Tuning an antibody Fv against a HIRAN domain-containing protein

The target is a HIRAN domain-containing protein from Bacteroidota, or possibly one domain of it: MNRTHFFKYLFLGLTGLMFFRKSRGNAQDKRCEIRLCSPFVAGFQYYDGFDVRHLLCTDDLLFLKREPANARDCYAIEVFQGEAKLGYLPRDENKVVARMMDQGVKVKARIVDIDQEESYYHKIKMKVFYEI

The starting antibody Fv, numbered sequentially along each chain: VH: DVQLQESGPSLVKPSQTLSLTCSVTGDSITRGRWSWIRKFPGNRLEYMGYVSEGGSTYYNPSLKSRISITRDTSKNQYYLDLNSVTTEDTATYYCANHRYDYWGQGTLVTVSA VL: DIVLTQSPATLSVTPGNSVSLSCRASQSVRQFLHWYQQKSHESPRLLIKYANMLESGIPSRFRGRGRGTRFRLSINSVETEDFGMYFCQQKLHIPSTFGGGTKLEIK

The two are predicted to dock like this:
Amino acid sequence: MNRTHFFKYLFLGLTGLMFFRKSRGNAQDKRCEIRLCSPFVAGFQYYDGFDVRHLLCTDDLLFLKREPANARDCYAIEVFQGEAKLGYLPRDENKVVARMMDQGVKVKARIVDIDQEESYYHKIKMKVFYEI
Amino acid sequence: DVQLQESGPSLVKPSQTLSLTCSVTGDSITRGRWSWIRKFPGNRLEYMGYVSEGGSTYYNPSLKSRISITRDTSKNQYYLDLNSVTTEDTATYYCANHRYDYWGQGTLVTVSA
Amino acid sequence: DIVLTQSPATLSVTPGNSVSLSCRASQSVRQFLHWYQQKSHESPRLLIKYANMLESGIPSRFRGRGRGTRFRLSINSVETEDFGMYFCQQKLHIPSTFGGGTKLEIK
Repeated sequence: MNRTHFFKYLFLGLTGLMFFRKSRGNAQDKRCEIRLCSPFVAGFQYYDGFDVRHLLCTDDLLFLKREPANARDCYAIEVFQGEAKLGYLPRDENKVVARMMDQGVKVKARIVDIDQEESYYHKIKMKVFYEI
Repeated sequence: DVQLQESGPSLVKPSQTLSLTCSVTGDSITRGRWSWIRKFPGNRLEYMGYVSEGGSTYYNPSLKSRISITRDTSKNQYYLDLNSVTTEDTATYYCANHRYDYWGQGTLVTVSA
Repeated sequence: DIVLTQSPATLSVTPGNSVSLSCRASQSVRQFLHWYQQKSHESPRLLIKYANMLESGIPSRFRGRGRGTRFRLSINSVETEDFGMYFCQQKLHIPSTFGGGTKLEIK
């Protein structure tokens, strides 16, 4: 319960109540998201990204999978939408996230921006986070 | 031109481990994902799992941790081990590349006493 | 697991006619639905990716459409080489699953 919000809703009257009663779709799904980083998906052009590029939407959930056996990067984290592999978290931003995942933290990601100006290579920016 | 070829025994006894090899030519198994799929009598297909280009694996939960997919990059081969088989594991087993959708010919494995 | 229901189970057609095969998902798979052909004594062959993307080397008489829970594969002017089994597969929900197949046979 947040005592700091009661004045805001008192001055809004019924609009505050209606805002409160509007099931903000994913408001419950955003309960205390702690952002870890907001990287671009690395290597998008080398996997399934080209096939799904027109299906990707802002706010799409992405699945992250640790790849500790990766011979080139033991902190590697794969990025998926369904079974479509989009690429990896960038090497320069993956170490802390990988360590957290290896300790059992449920790390999630969602698309926050899609740069369509790159004609062949989509720049997909994601928010990497965990929930409390 | 990518080619995949399954090899292994065609008959396995119940409770034993079914072990198959997929030999890949024309591409490196360090590129893309490499899968096992099986087709039961009656034309039902089941996706079993994969090994990724980075060496990670995915397994269908229906196989209840009986499955292991491994690889040997020096031989350009990947492998299926299915433990504790029963007659319900009788199927044609295929190896396949997800990215290019190349499939092996399939190998029928019968589980029978 | 996501159940894919294909209908009809068998479809008889005279070469030259057009057909449409159905795949219905128990939950939305968005456009993560793929189509395969398997002829007797052959391995499956990918025809359509992501509901409507024709795979390279597949004749343009094949066309996929649909989204969500309802999908169709159309074959315009069926040729004798088209007879065999057709399977749909969803790749959005883990584990990936296949439909039970439609047998396309000569009338």

Nothing here is measured in a lab: the structures and the effect of each replacement are all computed predictions.

What happens with VH Ser56→Phe? This CDR-H2 serine hydrogen-bonds to the target's Glu67 and Glu78 and rests against Glu67.

Prediction: The modelled interface deteriorates sharply, and the starting design remains the parent. The variant cannot be placed on the target with confidence, so its contacts are unknown. A small hydroxyl group suits a spot beside carboxylates, and a bulky ring that cannot make the same hydrogen bonds probably does not fit there.

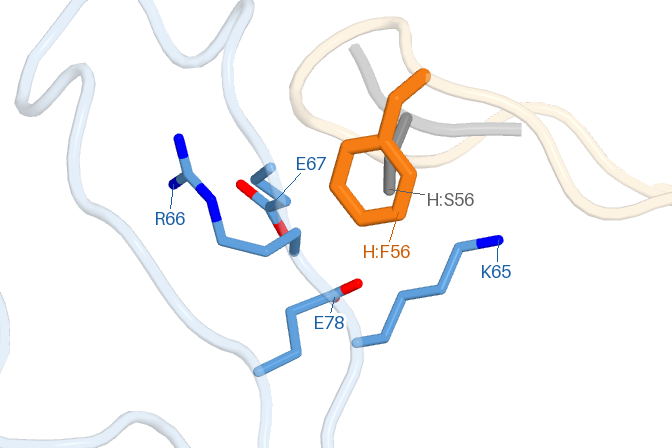
VH Ser56→Phe, with the old side chain in gray, the new one in orange, and target Lys65, Arg66, Glu67 and Glu78 in blue. Throughout, dashed lines are the polar contacts of just the one model drawn; some don't hold up in repeat predictions, and the text doesn't count them.

How does VL Lys91→Ser fare? The lysine, in CDR-L3, lies against target Glu83, and their backbones share a hydrogen bond.

Prediction: This replacement is expected to enhance affinity, and the variant becomes the parent. Serine keeps the backbone bond and the packing, while nearby VL Ile94 now meets target Glu83 too. A backbone bond needs no long side chain, so the smaller residue may let the loop settle closer, even though it gives up a positive charge near an acidic residue.

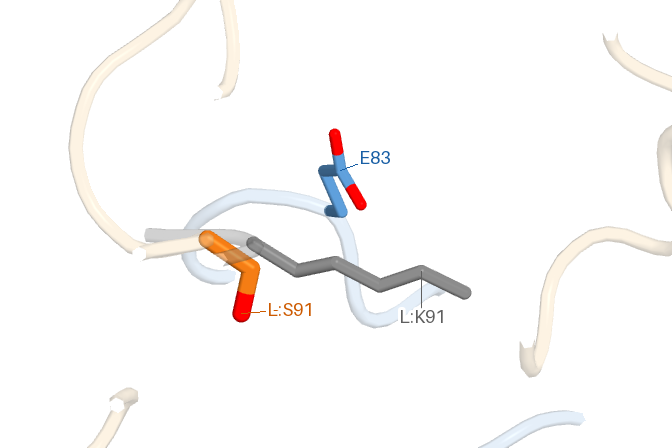
VL Lys91→Ser beside target Glu83.

What does VH Tyr50→Phe do? This CDR-H2 tyrosine only grazes the target's Lys65 and Phe80, and the replacement removes just its hydroxyl.

Prediction: Predicted affinity decreases, so the tyrosine stays. Phenylalanine still brushes target Phe80 but no longer Lys65, and VL Ile94 loses its contact with target Glu83. The hydroxyl may help position the surrounding loops, although such light contacts do not establish a cause.

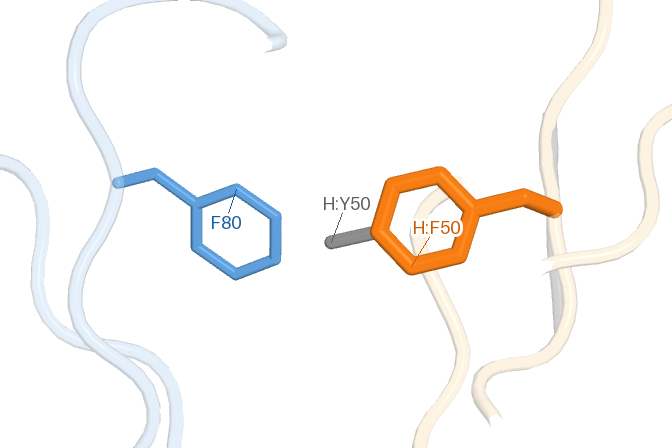
VH Tyr50→Phe near target Phe80, with the old binder laid onto the new pose.

What about VL Tyr50→Arg? In CDR-L2, this tyrosine lies against the target's helical residues Asp51, Val52 and Leu55.

Prediction: The replacement is predicted to impair binding severely and is dropped. Arginine hydrogen-bonds to the backbone of target Asp51 and still touches Leu55, but the packing against Val52 is gone, as is the salt bridge from VL Lys49 to target Asp51. A flexible, charged side chain probably covers this partly hydrophobic patch less well than a ring does.

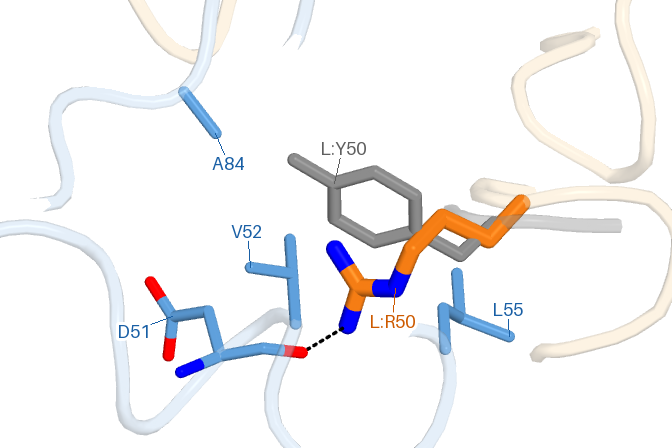
VL Tyr50→Arg with target Asp51, Val52, Leu55 and Ala84.

How does the interface respond to VH Ser52→Arg? In the parent, this CDR-H2 serine makes only faint contact with target Glu67.

Prediction: Arginine is expected to reduce affinity, and the parent is kept. It forms a salt bridge with target Asp48, and VH Arg33 gains one with target Glu83. However, the new side chain also presses against target Lys85, bringing positive charges together. That repulsion, perhaps with crowding, seems to outweigh the added bridges.

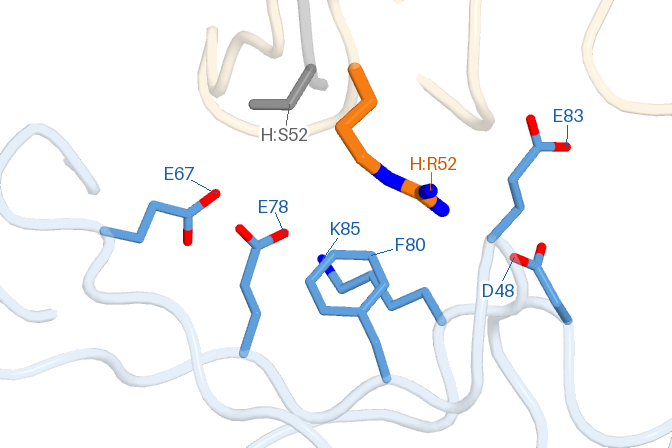
VH Ser52→Arg among target Asp48, Glu67, Glu78, Phe80, Glu83 and Lys85.

What follows from VH Arg99→His? This CDR-H3 arginine forms salt bridges with the target's Asp48 and Asp51 and hydrogen-bonds to the backbone of its Tyr47.

Prediction: Predicted affinity is about the same, and the parent keeps arginine. Histidine only skims the aspartates, and VL Ile94 no longer packs against target Glu83. The arginine's bonds may be worth less than they appear, since pairing charges also costs them favorable interactions with water.

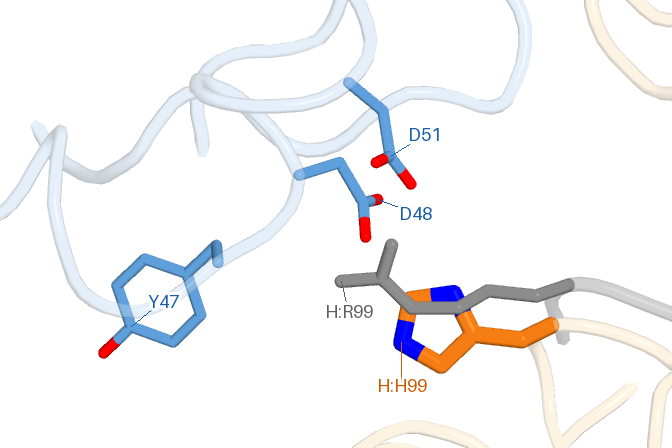
VH Arg99→His facing target Tyr47, Asp48 and Asp51.

What is the effect of VL Arg30→Ile? The CDR-L1 arginine pairs with target Asp60 in a salt bridge and donates a hydrogen bond to the backbone of target Leu55.

Prediction: The replacement is predicted to be harmless, but it brings no gain and is not carried forward. Isoleucine gives up those polar contacts and just reaches target Gln81, which suggests that arginine contributes little here on balance.

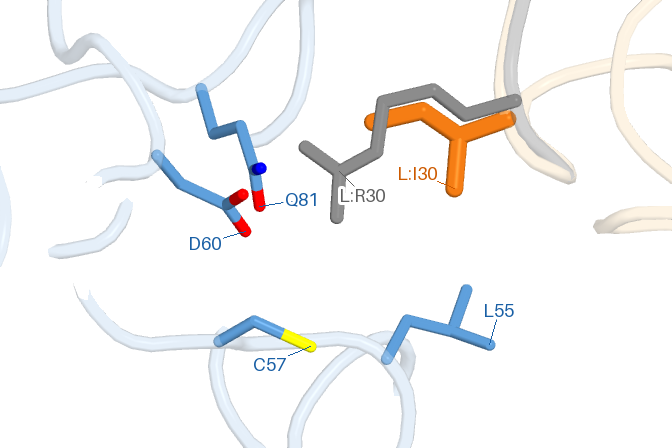
VL Arg30→Ile near target Leu55, Cys57, Asp60 and Gln81.

What happens with VH Arg99→Gly? This removes the whole side chain that reaches the target's Tyr47, Asp48 and Asp51.

Prediction: The modelled interface neither improves nor deteriorates appreciably, and the parent stands. Glycine has no lasting contact with the target. Together with the histidine variant, this implies that the interface does not depend on the salt bridges at this position.

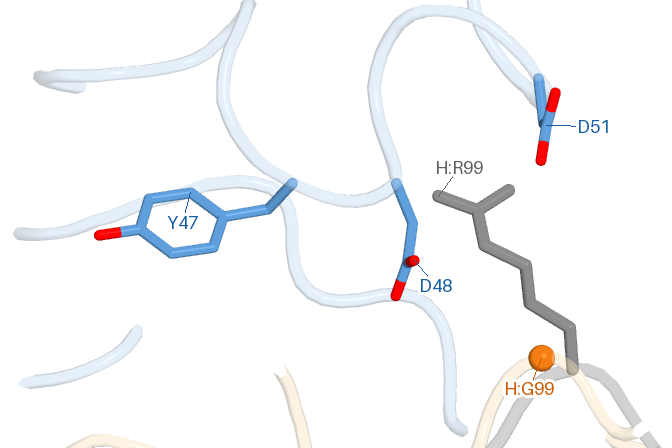
VH Arg99→Gly with target Tyr47, Asp48 and Asp51.

How does VL Tyr50→His fare? A smaller, more polar ring replaces the one lying on the target's Asp51, Val52 and Leu55.

Prediction: Little change in affinity is expected, and tyrosine is retained. Histidine packs against target Leu55 alone, and the salt bridge between VL Lys49 and target Asp51 disappears. The arginine variant also loses that bridge and the Val52 contact, so those losses alone cannot explain its result. Having a flat ring here may be what counts.

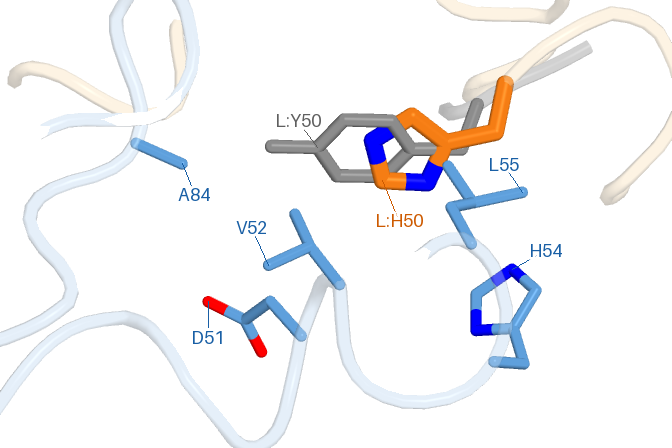
VL Tyr50→His beside target Asp51, Val52, His54, Leu55 and Ala84.

What does VL Arg30→Lys do? The replacement keeps the positive charge at the position that bonds to target Asp60 and the backbone of target Leu55.

Prediction: Predicted affinity increases, making this variant the new parent. Lysine retains the salt bridge to target Asp60, while VL Lys49 loses its own to target Asp51. The shorter side chain may fit more comfortably, but the contacts do not explain the gain.

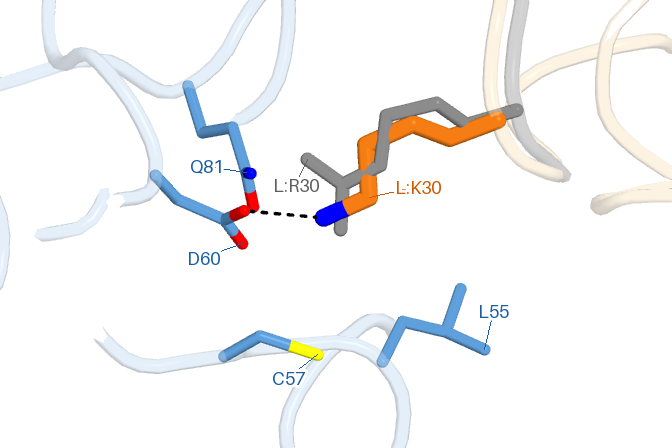
VL Arg30→Lys with target Leu55, Cys57, Asp60 and Gln81.

What about VH Gly54→Gln? Lacking a side chain, this CDR-H2 residue makes only glancing contact with the target's Glu67 and Ala69.

Prediction: The modelled interface improves, and glutamine joins the parent. It packs against Glu67 and Asn70 in a target loop. A long, uncharged polar side chain plausibly fills space that glycine leaves empty, while suiting these polar neighbors.

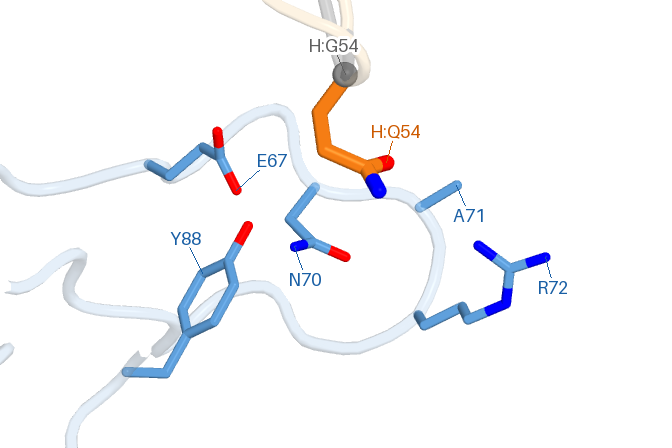
VH Gly54→Gln near target Glu67, Asn70, Ala71, Arg72 and Tyr88.

How does VL Tyr50→Arg behave in this updated parent? The tyrosine now rests on the target's Val52 and Leu55.

Prediction: The replacement is predicted to be harmful and is set aside. Arginine packs only against target Leu55, and VH Gln54 loses its contact with target Asn70. A setback in both backgrounds supports the idea that arginine itself is a poor match for this patch.

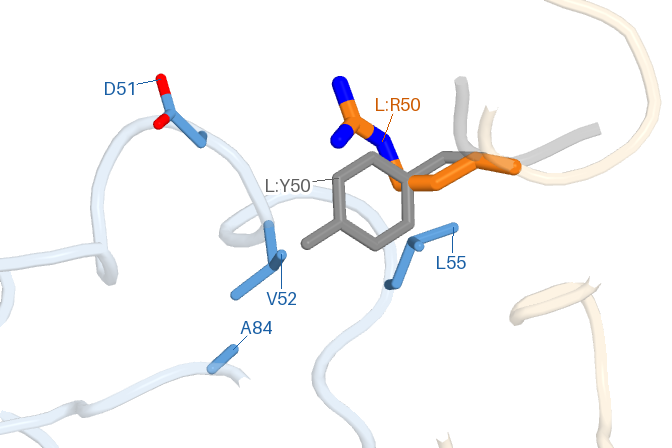
VL Tyr50→Arg alongside target Asp51, Val52, Leu55 and Ala84.

And what of VL Tyr50→Phe? This takes the hydroxyl off the ring that covers the target's Val52 and Leu55.

Prediction: Computed affinity holds roughly steady, so the parent is unchanged. Phenylalanine covers the same residues. Elsewhere, VH Arg99 gains packing against target Asp51, and VH Gln54 loses it against target Asn70. The hydroxyl appears dispensable here, whereas the same replacement at VH Tyr50 lowers predicted affinity.

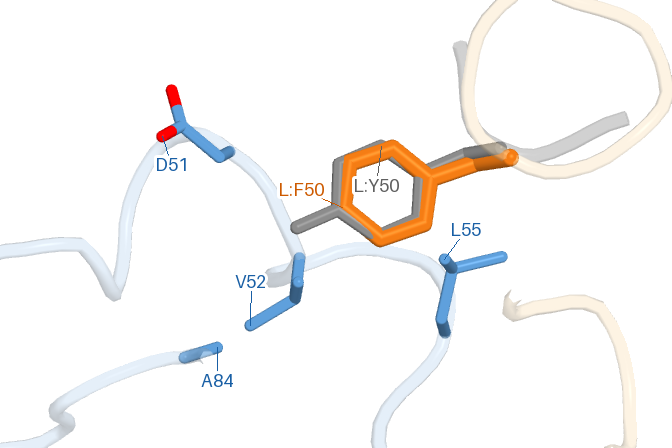
VL Tyr50→Phe with target Asp51, Val52, Leu55 and Ala84.

What is the effect of VL Lys30→His? In the current parent, the lysine has a salt bridge to target Asp60 and a hydrogen bond to the backbone of target Leu55.

Prediction: Binding is predicted to be much the same, and lysine stays. Histidine only brushes the target's Asp60 and Gln81. As with isoleucine, losing the salt bridge costs little, so that bridge is unlikely to be why lysine outperforms arginine.

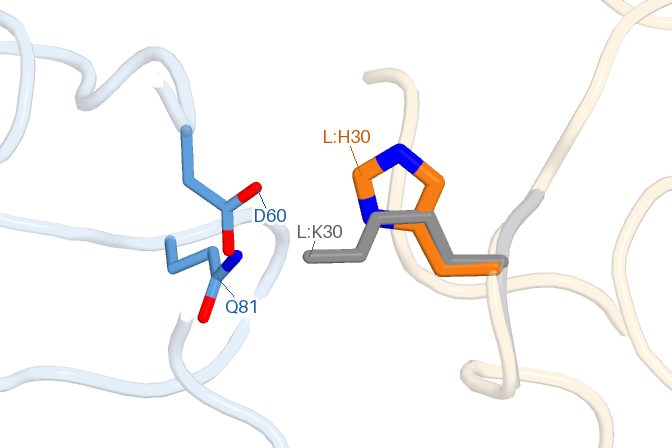
VL Lys30→His near target Asp60 and Gln81, with the old binder laid onto the new pose.

What happens with VH Tyr50→Asp? A short, acidic side chain replaces the ring that lightly touches the target's Lys65 and Phe80.

Prediction: Aspartate is expected to reduce affinity and is not adopted. It makes no consistent target contact. VH Ser52 gains a hydrogen bond to target Glu67, but target Glu83 loses its hydrogen bonds with VH Tyr100 and VL Ser96, along with its packing against VH Tyr100. Since phenylalanine here also disturbs a contact with target Glu83, the intact tyrosine may support the binder residues gathered around it.

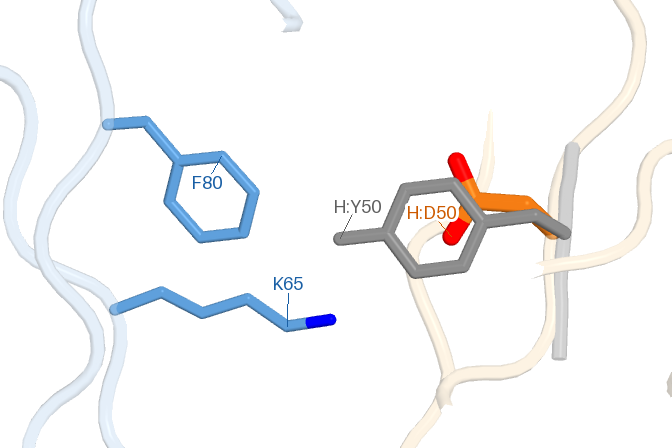
VH Tyr50→Asp with target Lys65 and Phe80.

The best design overall carries VL Lys91→Ser, VL Arg30→Lys and VH Gly54→Gln. Its interface is modelled with confidence, and it is predicted to bind far better than the starting design.

Its sequence is: VH: DVQLQESGPSLVKPSQTLSLTCSVTGDSITRGRWSWIRKFPGNRLEYMGYVSEQGSTYYNPSLKSRISITRDTSKNQYYLDLNSVTTEDTATYYCANHRYDYWGQGTLVTVSA VL: DIVLTQSPATLSVTPGNSVSLSCRASQSVKQFLHWYQQKSHESPRLLIKYANMLESGIPSRFRGRGRGTRFRLSINSVETEDFGMYFCQQSLHIPSTFGGGTKLEIK

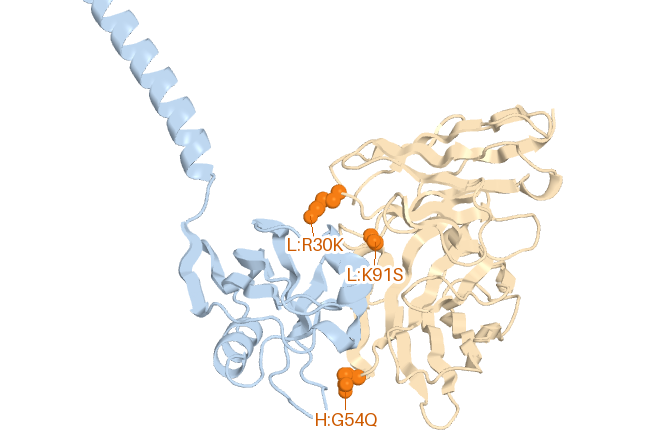
The whole final complex, with the target in pale blue, the binder in pale orange and the side chains that differ from the start as orange spheres.

So what does this target want from a binder? The predictions favor a close fit around its Glu83, which in the final model is surrounded by VH Arg33 and Tyr100 and by VL Ser91, Ile94 and Ser96. Of these, only VL position 91 is varied, and there a small serine does better than lysine. Tyrosine is favored at VH position 50, despite how little target it touches.

Near target Glu67, the predictions favor small, polar serines at VH positions 52 and 56 and the longer reach of glutamine at VH position 54. Over target Val52 and Leu55, which VL Phe32 and Gln31 also help cover, they favor a ring at VL position 50, with tyrosine, phenylalanine and histidine all tolerated.

Although the site is rich in acidic residues, the salt bridges that these variants remove seem to matter little. VH position 99 accepts histidine or glycine, and at VL position 30 lysine is preferred to arginine, with histidine about as good as lysine. The replacements to avoid, according to the predictions, are phenylalanine at VH position 56, phenylalanine or aspartate at VH position 50, and arginine at VH position 52 or VL position 50.